A nanobody against a Streptomyces ricin B lectin domain protein

The surface our binder covers is mostly loops, with a few aromatic side chains set among small and polar residues. It belongs to a ricin B lectin domain-containing protein from an unclassified Streptomyces, of which this sequence may be just one domain. All the structures and outcomes here are computed, and none has been measured.

Target: MAFTCLLSGAGSAAAGTNGQKLYFHQVYSQPHATYSVLVQGYNEQGRWVTGCFNTEGAEWKTLDGWWWVGQVAYSTYPFYNCQGTRIYSNTAQVPKDQGSQDWVVIQG

Starting nanobody: QVQLAESGGGLVQPGGSLRLSCSASGGWFSIIAVGWYRQAPGKQRELVASILGTRDGRTNYADSVKGRFTISRDNVEKRVYLEMNNLKPEDTAVYYCNAPIRRRQYWGQGTQVTVSS

Backbone model:
């Protein structure tokens, strides 16, 4: 795991410099019915990974647990656990280094 | 404020067919997705079929029911149907319709399907 457990209030010393978390903004599914988001792409270690994140209908939701680098593909679902019929899909580019913040927005 | 209601369950022999119906009181046109779940005694609830309410009406099925179950949506009657063919004893469960809308999950009361000789 590239994330070192630095439990001070500063978070990770690698924040923003080696991959970014994703921050999901629900803008295209109407009404706001996205309950989960599936993400596929390369993590900060260069490994291809897939993650499913329950967003529970929230307009904004951090997709915690992984840092991404490069192109990610994501799909949104109206049910928990990335099940059922996909609502929307797109791609986003995630910079390896963007300074102090360690997240980028994806819209769905 | 949205209420879902299922109907069409019953007792049927193996190989038989049933058609479940899900209607919504209020909010029909706000529902962009409906799922049919089932729960057998002592088991976790599982999603078996889903349909989008969008124009393309895309569907999805669990592997265990693919080819035997068909979900459809009727905007005139304001209902979602689950046609279940070639029923097997393992399909015995309470079937629920579900519509997640914003930060709420709306569930029907369930309808019992029993497949037994």
């Amino acid at each position: 795991m590239a994330f070192t457990c630095l439990l001070s209030g500063a978070g990770s010393a690698a924040a923003g410099t080696n991959g970014q978390k994703l921050y999901f903004h629900q803008v295209y599914s109407q009404p706001h019915a996205t309950y989960s988001v599936l993400v596929q792409g390369y993590n900060e270690q260069g490994r291809w990974v897939t993650g499913c994140f329950n967003t529970e209908g929230a307009e904004w939701k951090t997709l915690d647990g992984w840092w991404w680098v490069g192109q990610v593909a994501y799909s949104t679902y109206p049910f928990y656990n990335c099940q059922g019929t996909r609502i929307y899909s797109n791609t986003a580019q995630v910079p390896k280094d963007q300074g102090s913040q360690d997240w980028v927005v994806i819209q769905g | 404020q949205v209420q879902l209601a299922e109907s069409g369950g019953g007792l049927v022999q193996p190989g038989g067919s049933l058609r479940l119906s899900c209607s919504a009181s209020g909010g029909w046109f706000s529902i962009i997705a409906v799922g049919w779940y089932r729960q057998a005694p002592g088991k976790q609830r599982e999603l078996v079929a889903s349909i989008l309410g969008t124009r393309d009406g895309r569907t999805n099925y669990a592997d265990s029911v693919k080819g035997r179950f068909t979900i459809s949506r009727d905007n005139v009657e304001k209902r979602v149907y689950l046609e279940m063919n070639n029923l097997k004893p393992e399909d015995t469960a309470v079937y629920y319709c579900n519509a997640p809308i914003r930060r709420r999950q709306y569930w029907g009361q369930g309808t019992q399907v029993t497949v037994s000789s």

Numbering runs sequentially along each chain, without an antibody scheme. At the start, the binder's CDR1 lies against target Gln30, Ala33, Pro78 and Phe79. CDR2 and the nearby framework cover the target from Phe79 to Arg86, while CDR3 reaches target His32, Tyr35, Ala58 and Pro78 to Tyr80. Every substitution is in the binder, and each mutant is made from and compared with the best design so far, the incumbent.

We begin with P100V, which is predicted to bind far worse. In CDR3, Pro100 packs against target Tyr35, Pro78 and Phe79, whereas the mutant cannot be placed reliably. In this background, the loop may depend on proline's rigidity.

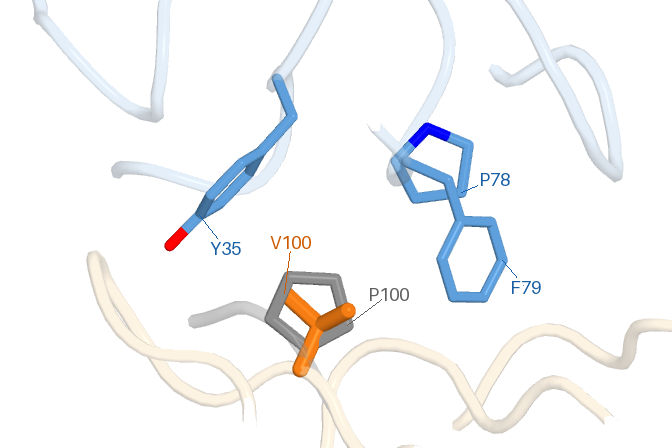
P100V beside target Tyr35, Pro78 and Phe79, with the old side chain gray, the new one orange and the target blue. Here and below, any dashes link polar atoms that lie close in one sampled model; some don't hold up in repeat predictions, and the text doesn't count them.

S50V/L52F/T59I/R102G is much less likely to bind, by the model, and has no dependable pose. Valine lacks the hydroxyl that Ser50 offers target Thr85, phenylalanine adds bulk beside that same residue, and glycine removes the side chain resting on target His32. Any of these could contribute.

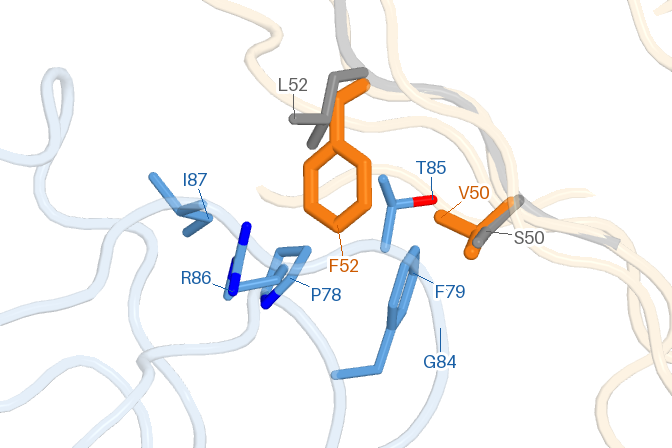
L52F and S50V, laid onto the incumbent's pose, near target Phe79, Thr85 and Ile87.

I32S/P100V/I101T is predicted to bind better and becomes the incumbent. In CDR1, Ile32 only packs, on target Gln30 and Ala33; serine hydrogen-bonds with target His32 and the backbone of Ala33. Thr101 gains a backbone hydrogen bond to target Tyr35 as binder Arg102 loses its own, and Val100 packs on target Tyr35 and Phe79. We cannot divide the credit, but the effect of valine evidently depends on its company.

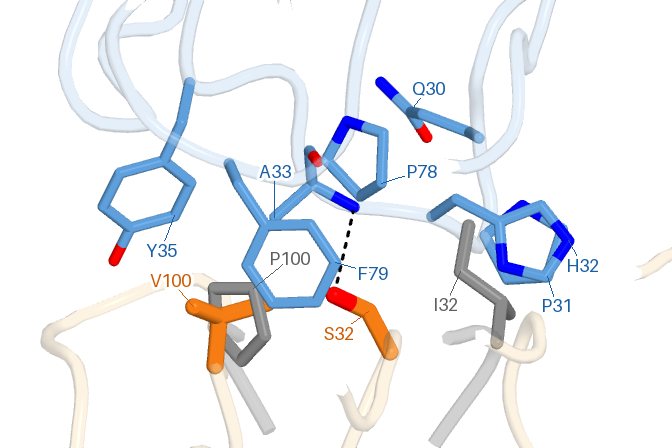
I32S and P100V with target His32, Ala33, Tyr35 and Phe79.

T54R is predicted to be harmless, with no clear gain, so it is set aside. Thr54 in CDR2 has no stable partner, while arginine packs on target Pro31 and hydrogen-bonds to its backbone. Perhaps confining such a flexible side chain costs what the contacts earn.

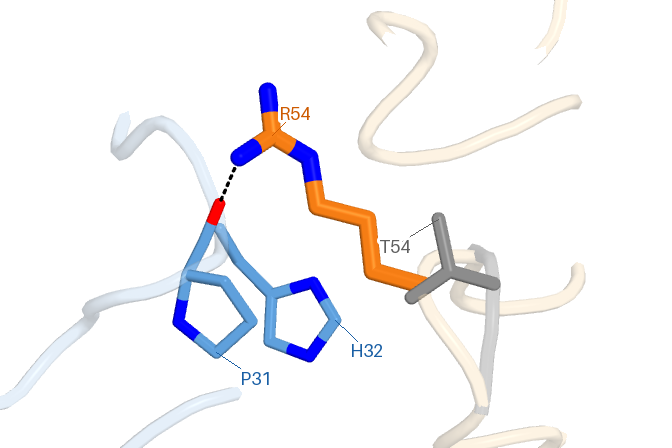
T54R next to target Pro31 and His32.

A33P is predicted to weaken binding severely. The binder's Ala33 sits against target Pro78 and Phe79, and with proline no convincing complex forms. Proline removes a backbone NH and restricts the chain, which may distort CDR1.

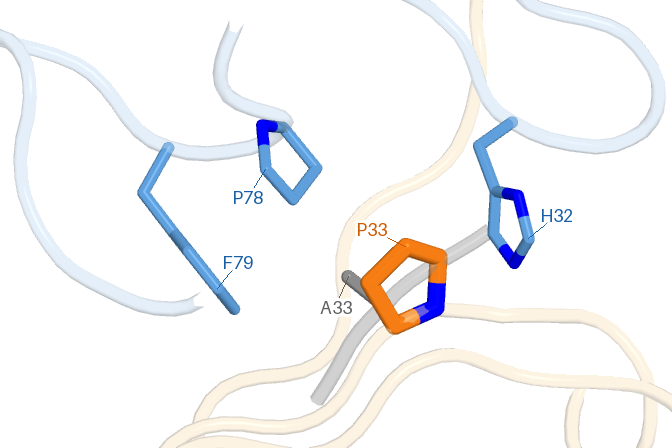
A33P facing target His32, Pro78 and Phe79.

R58Y is expected to be a far weaker binder, with an uncertain pose. Arg58 in CDR2 hydrogen-bonds to the backbone of target Arg86 and Ile87. Arginine suits exposed carbonyls, and a rigid tyrosine probably cannot reproduce that reach.

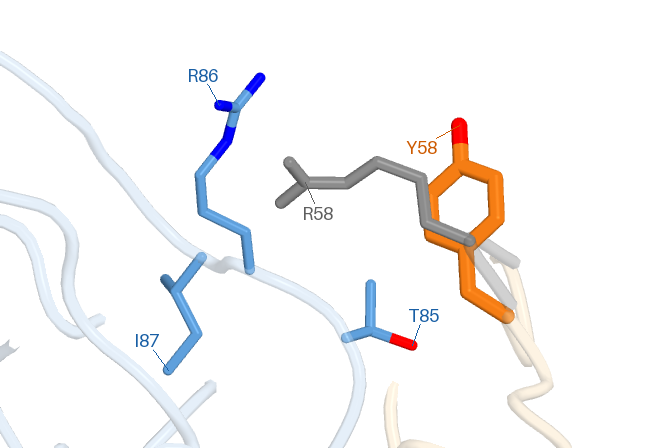
R58Y alongside target Thr85, Arg86 and Ile87.

R102L is predicted to bind worse. Arginine and leucine both pack on target Ala33, so the contacts do not explain the loss. The polar surroundings may simply favor arginine.

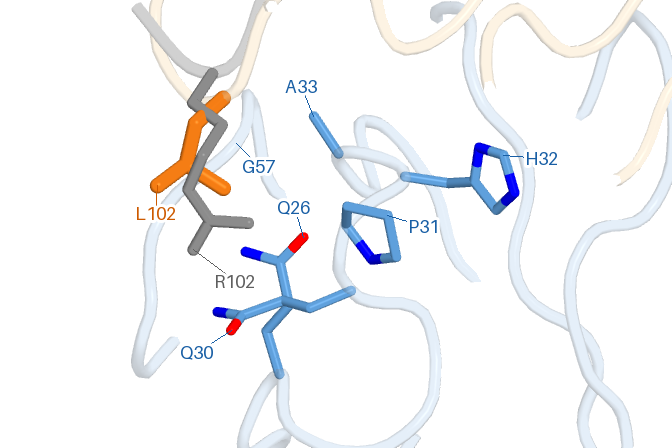
R102L near target Gln30, His32, Ala33 and Gly57.

S50D is predicted to strengthen binding, and we carry it forward. Like serine, aspartate packs on target Phe79 and hydrogen-bonds to both the backbone and side chain of target Thr85, but it also packs on target Gly84 and Thr85. A carboxylate is a good acceptor, and this one seems to fit the loop more closely.

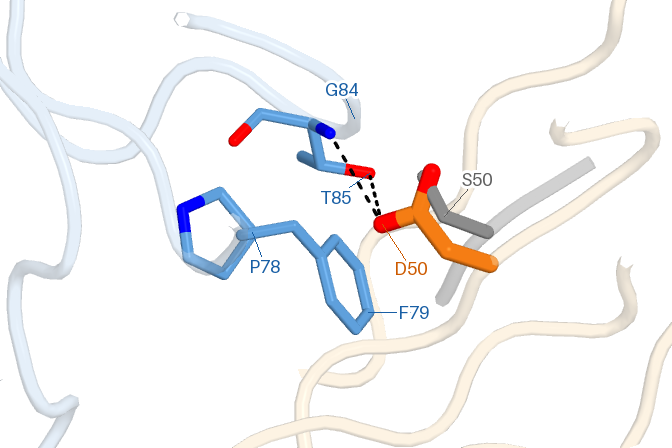
S50D against target Phe79, Gly84 and Thr85.

L52W/R58Y/T59D is predicted to bind much worse, and its placement is unresolved. Leu52 fits among target His32, Pro78 and Thr85, where tryptophan may be too large, and Thr59 only grazes target Thr85. R58Y, already costly alone, could account for the result.

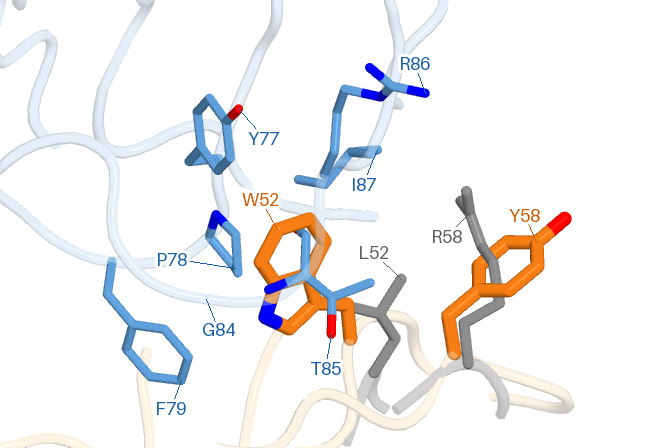
L52W and R58Y, laid onto the incumbent's pose, near target Pro78, Thr85, Arg86 and Ile87.

F29S/G53L/T54R/R104P is more likely to bind, by the model, and takes over as incumbent. Arg54 extends threonine's packing on target Pro31 to His32, with a backbone hydrogen bond there too. Position 29 stays clear of the target, and position 53 still only brushes it. Pro104 gives up a backbone hydrogen bond to target Tyr35, but binder Arg102 regains one. Binder Arg103 now bonds to the backbone of target Glu56, and Arg55 packs on target His32, though binder Asp56 loses its bond there. Since T54R alone was neutral earlier, the gain may come from the loops settling differently together.

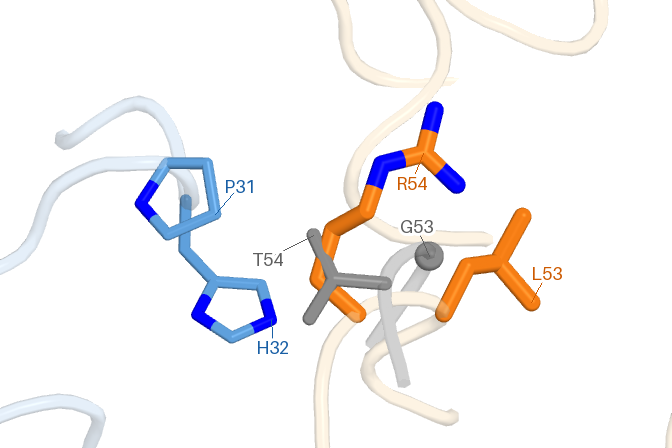
T54R and G53L beside target Pro31 and His32.

G35M is predicted to be very harmful. The binder's Gly35 just reaches target Phe79, and methionine leaves no credible pose. Glycine's missing side chain probably makes room for that ring.

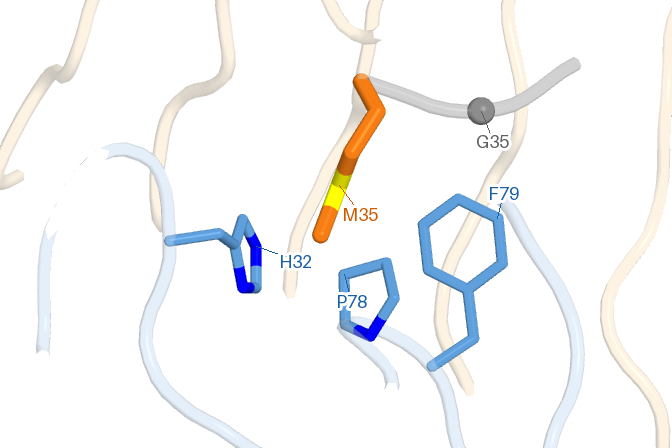
G35M near target Pro78 and Phe79.

S32N/T101D/Q105P is expected to be a much weaker binder, with no settled placement. It disturbs Ser32's hydrogen bond to target Ala33, puts a charge beside target Tyr35, and replaces Gln105, which bonds to target Tyr35 and Pro78. Each is a plausible cause.

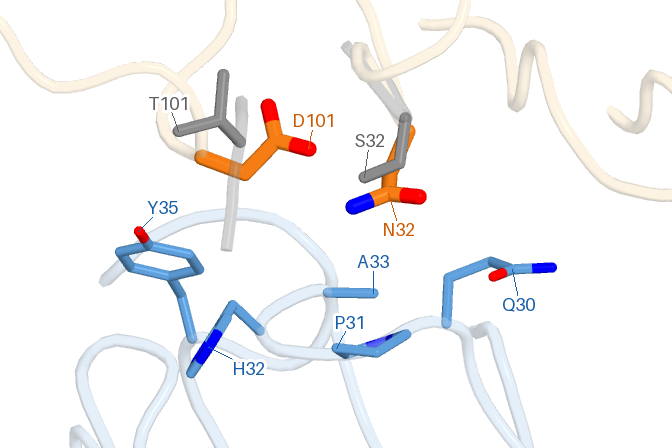
S32N and T101D with target His32, Ala33 and Tyr35.

G35V/V100Y/T101Y/R102F is predicted to weaken binding greatly, and gives no trustworthy complex. Binder residues 100 to 102 all contact target Tyr35, and aromatic replacements may crowd it. Valine may also intrude on the space beside target Phe79.

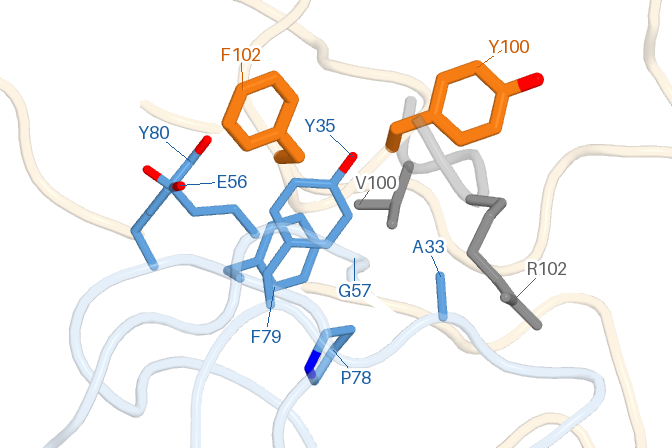
R102F and V100Y, laid onto the incumbent's pose, near target Tyr35, Gly57 and Phe79.

N98H/R102K/R103K is predicted to bind worse. His98 gains packing on target Phe79, but the lysines make only glancing contacts, losing Arg102's backbone bond to target Tyr35 and Arg103's hold on target Glu56 and Gly57. Binder Gln105 loses its hydrogen bonds as well. Keeping the positive charges is apparently not enough here.

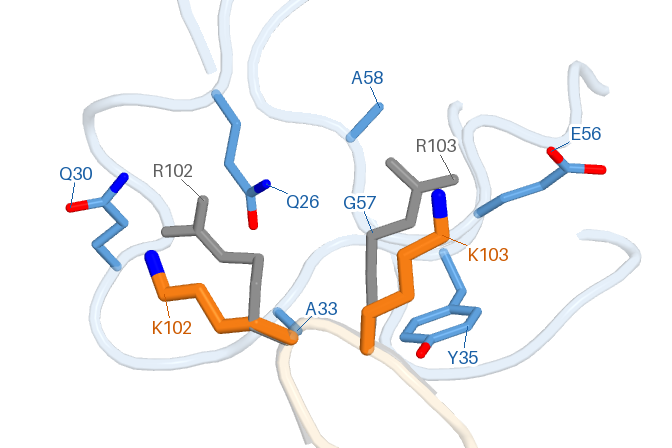
R102K and R103K near target Tyr35, Glu56 and Gly57.

V34M/R54L/R55L/Q105W is far less likely to bind, by the model, which finds no firm pose. Arg54 and Arg55 wrap target Pro31 and His32, and leucine cannot copy Arg55's bond to the backbone of target Gln30. Gln105's polar tip also goes, and Val34 hardly meets the target, so the cause stays open.

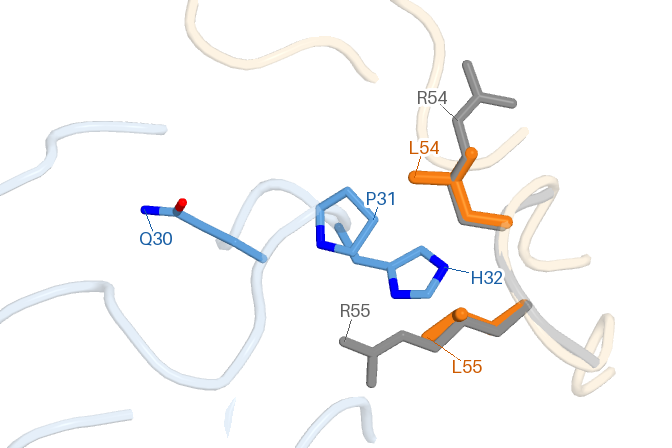
R55L and R54L, laid onto the incumbent's pose, by target Gln30, Pro31 and His32.

Q105Y is predicted to bind far worse. Tyrosine still packs on target Tyr35 and Tyr80, but glutamine's side-chain bond to the backbone of target Pro78 disappears, as does its backbone bond to Tyr35. Binder Arg103 also lets go of target Glu56 and Gly57. This suggests that Gln105's hydrogen bonds position the whole loop.

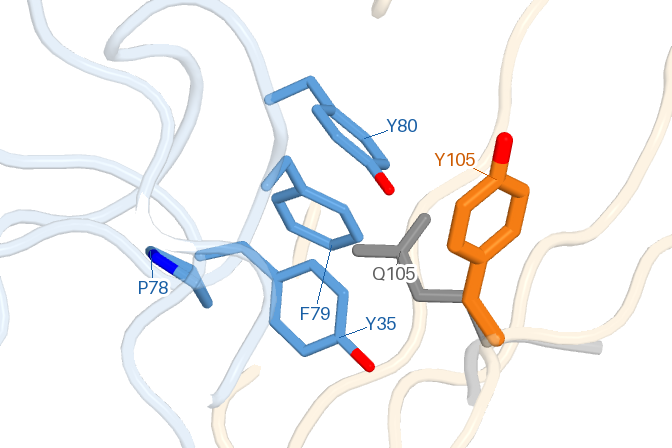
Q105Y among target Tyr35, Pro78 and Tyr80.

V34L/L53M/T59E/Q105G is predicted to be severely harmful, with the pose in doubt. Positions 34, 53 and 59 only skim the target, making the loss of Gln105's packing and polar tip the likeliest, though unproven, cause.

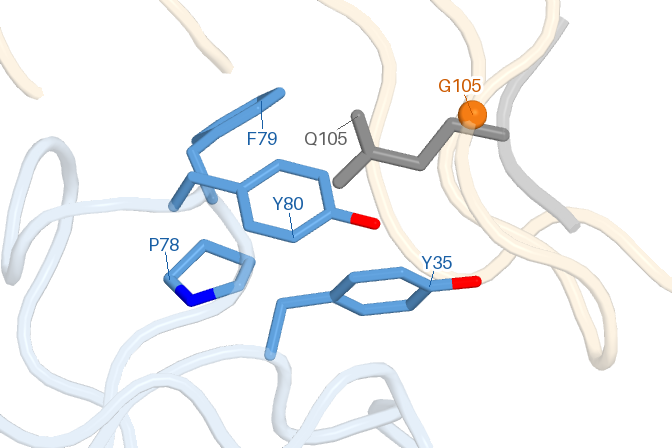
Q105G, laid onto the incumbent's pose, with target Tyr35, Pro78 and Tyr80.

D50N/L52Q/T101I is expected to be a far weaker binder and cannot be positioned with confidence. Asparagine removes the charge beside target Thr85, glutamine brings polarity into Leu52's contact with target Pro78 and Ile87, and isoleucine removes a hydroxyl near target Tyr35. Their effects cannot be separated.

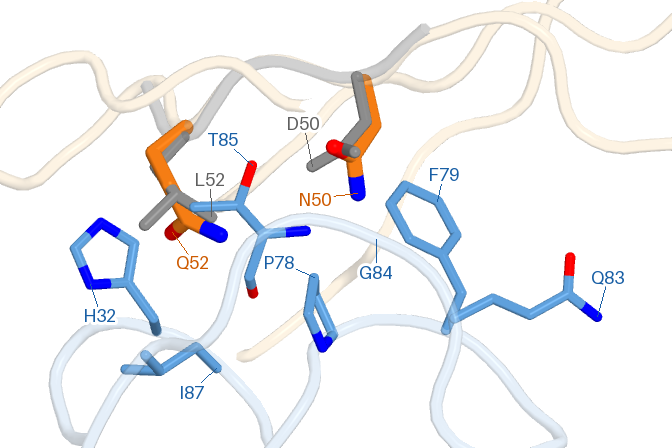
D50N and L52Q, laid onto the incumbent's pose, near target Pro78, Gly84, Thr85 and Ile87.

S32P/D50S/R103K is predicted to weaken binding sharply, again without a reliable pose. Proline cannot supply Ser32's bond to target Ala33, serine undoes an earlier gain at target Thr85, and lysine may not hold target Glu56 as Arg103 does.

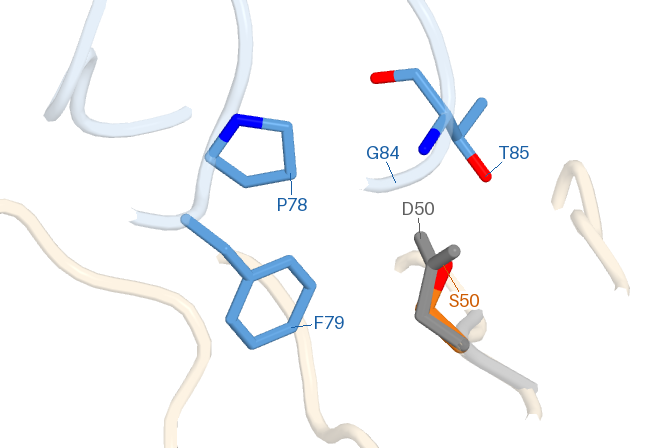
D50S, laid onto the incumbent's pose, beside target Phe79, Gly84 and Thr85.

The best design overall therefore carries F29S/I32S/S50D/G53L/T54R/P100V/I101T/R104P. It is predicted to bind far better than the start, and its interface is modelled with confidence.

Final nanobody: QVQLAESGGGLVQPGGSLRLSCSASGGWSSISAVGWYRQAPGKQRELVADILLRRDGRTNYADSVKGRFTISRDNVEKRVYLEMNNLKPEDTAVYYCNAVTRRPQYWGQGTQVTVSS

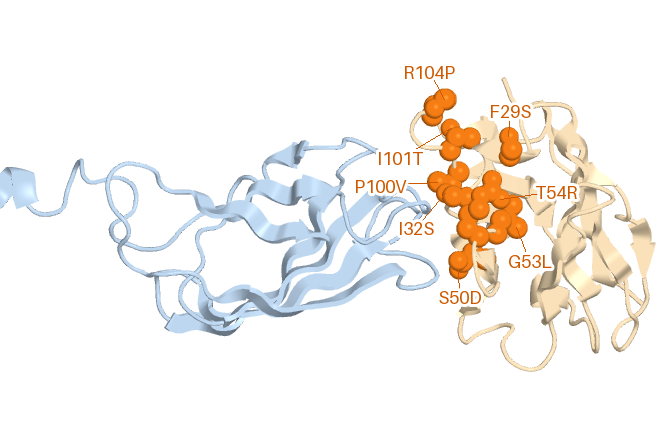
The final complex, target pale blue and binder pale orange, with side chains that differ from the start as orange spheres.

So what does this target want? The predictions favor polar side chains that reach its exposed backbone. Single substitutions give the clearest support for binder Asp50 at target Thr85, Arg58 at target Arg86 and Ile87, and Gln105 at target Pro78. They also favor keeping binder Ala33 and Gly35 small beside target Pro78 and Phe79, and arginine over leucine at position 102.

With less certainty, because they changed in groups, the predictions favor a small polar Ser32 and long, polar Arg54 and Arg55 around target His32. They likewise favor medium-sized hydrophobic Leu52 and Val100 against the target's rings, the backbones of Thr101 and Arg102 along target Tyr35, and Arg103 reaching target Glu56. They argue against proline at binder position 33, bulk at position 35, P100V alone in the starting design, and trading hydrogen-bonding side chains for aromatic ones.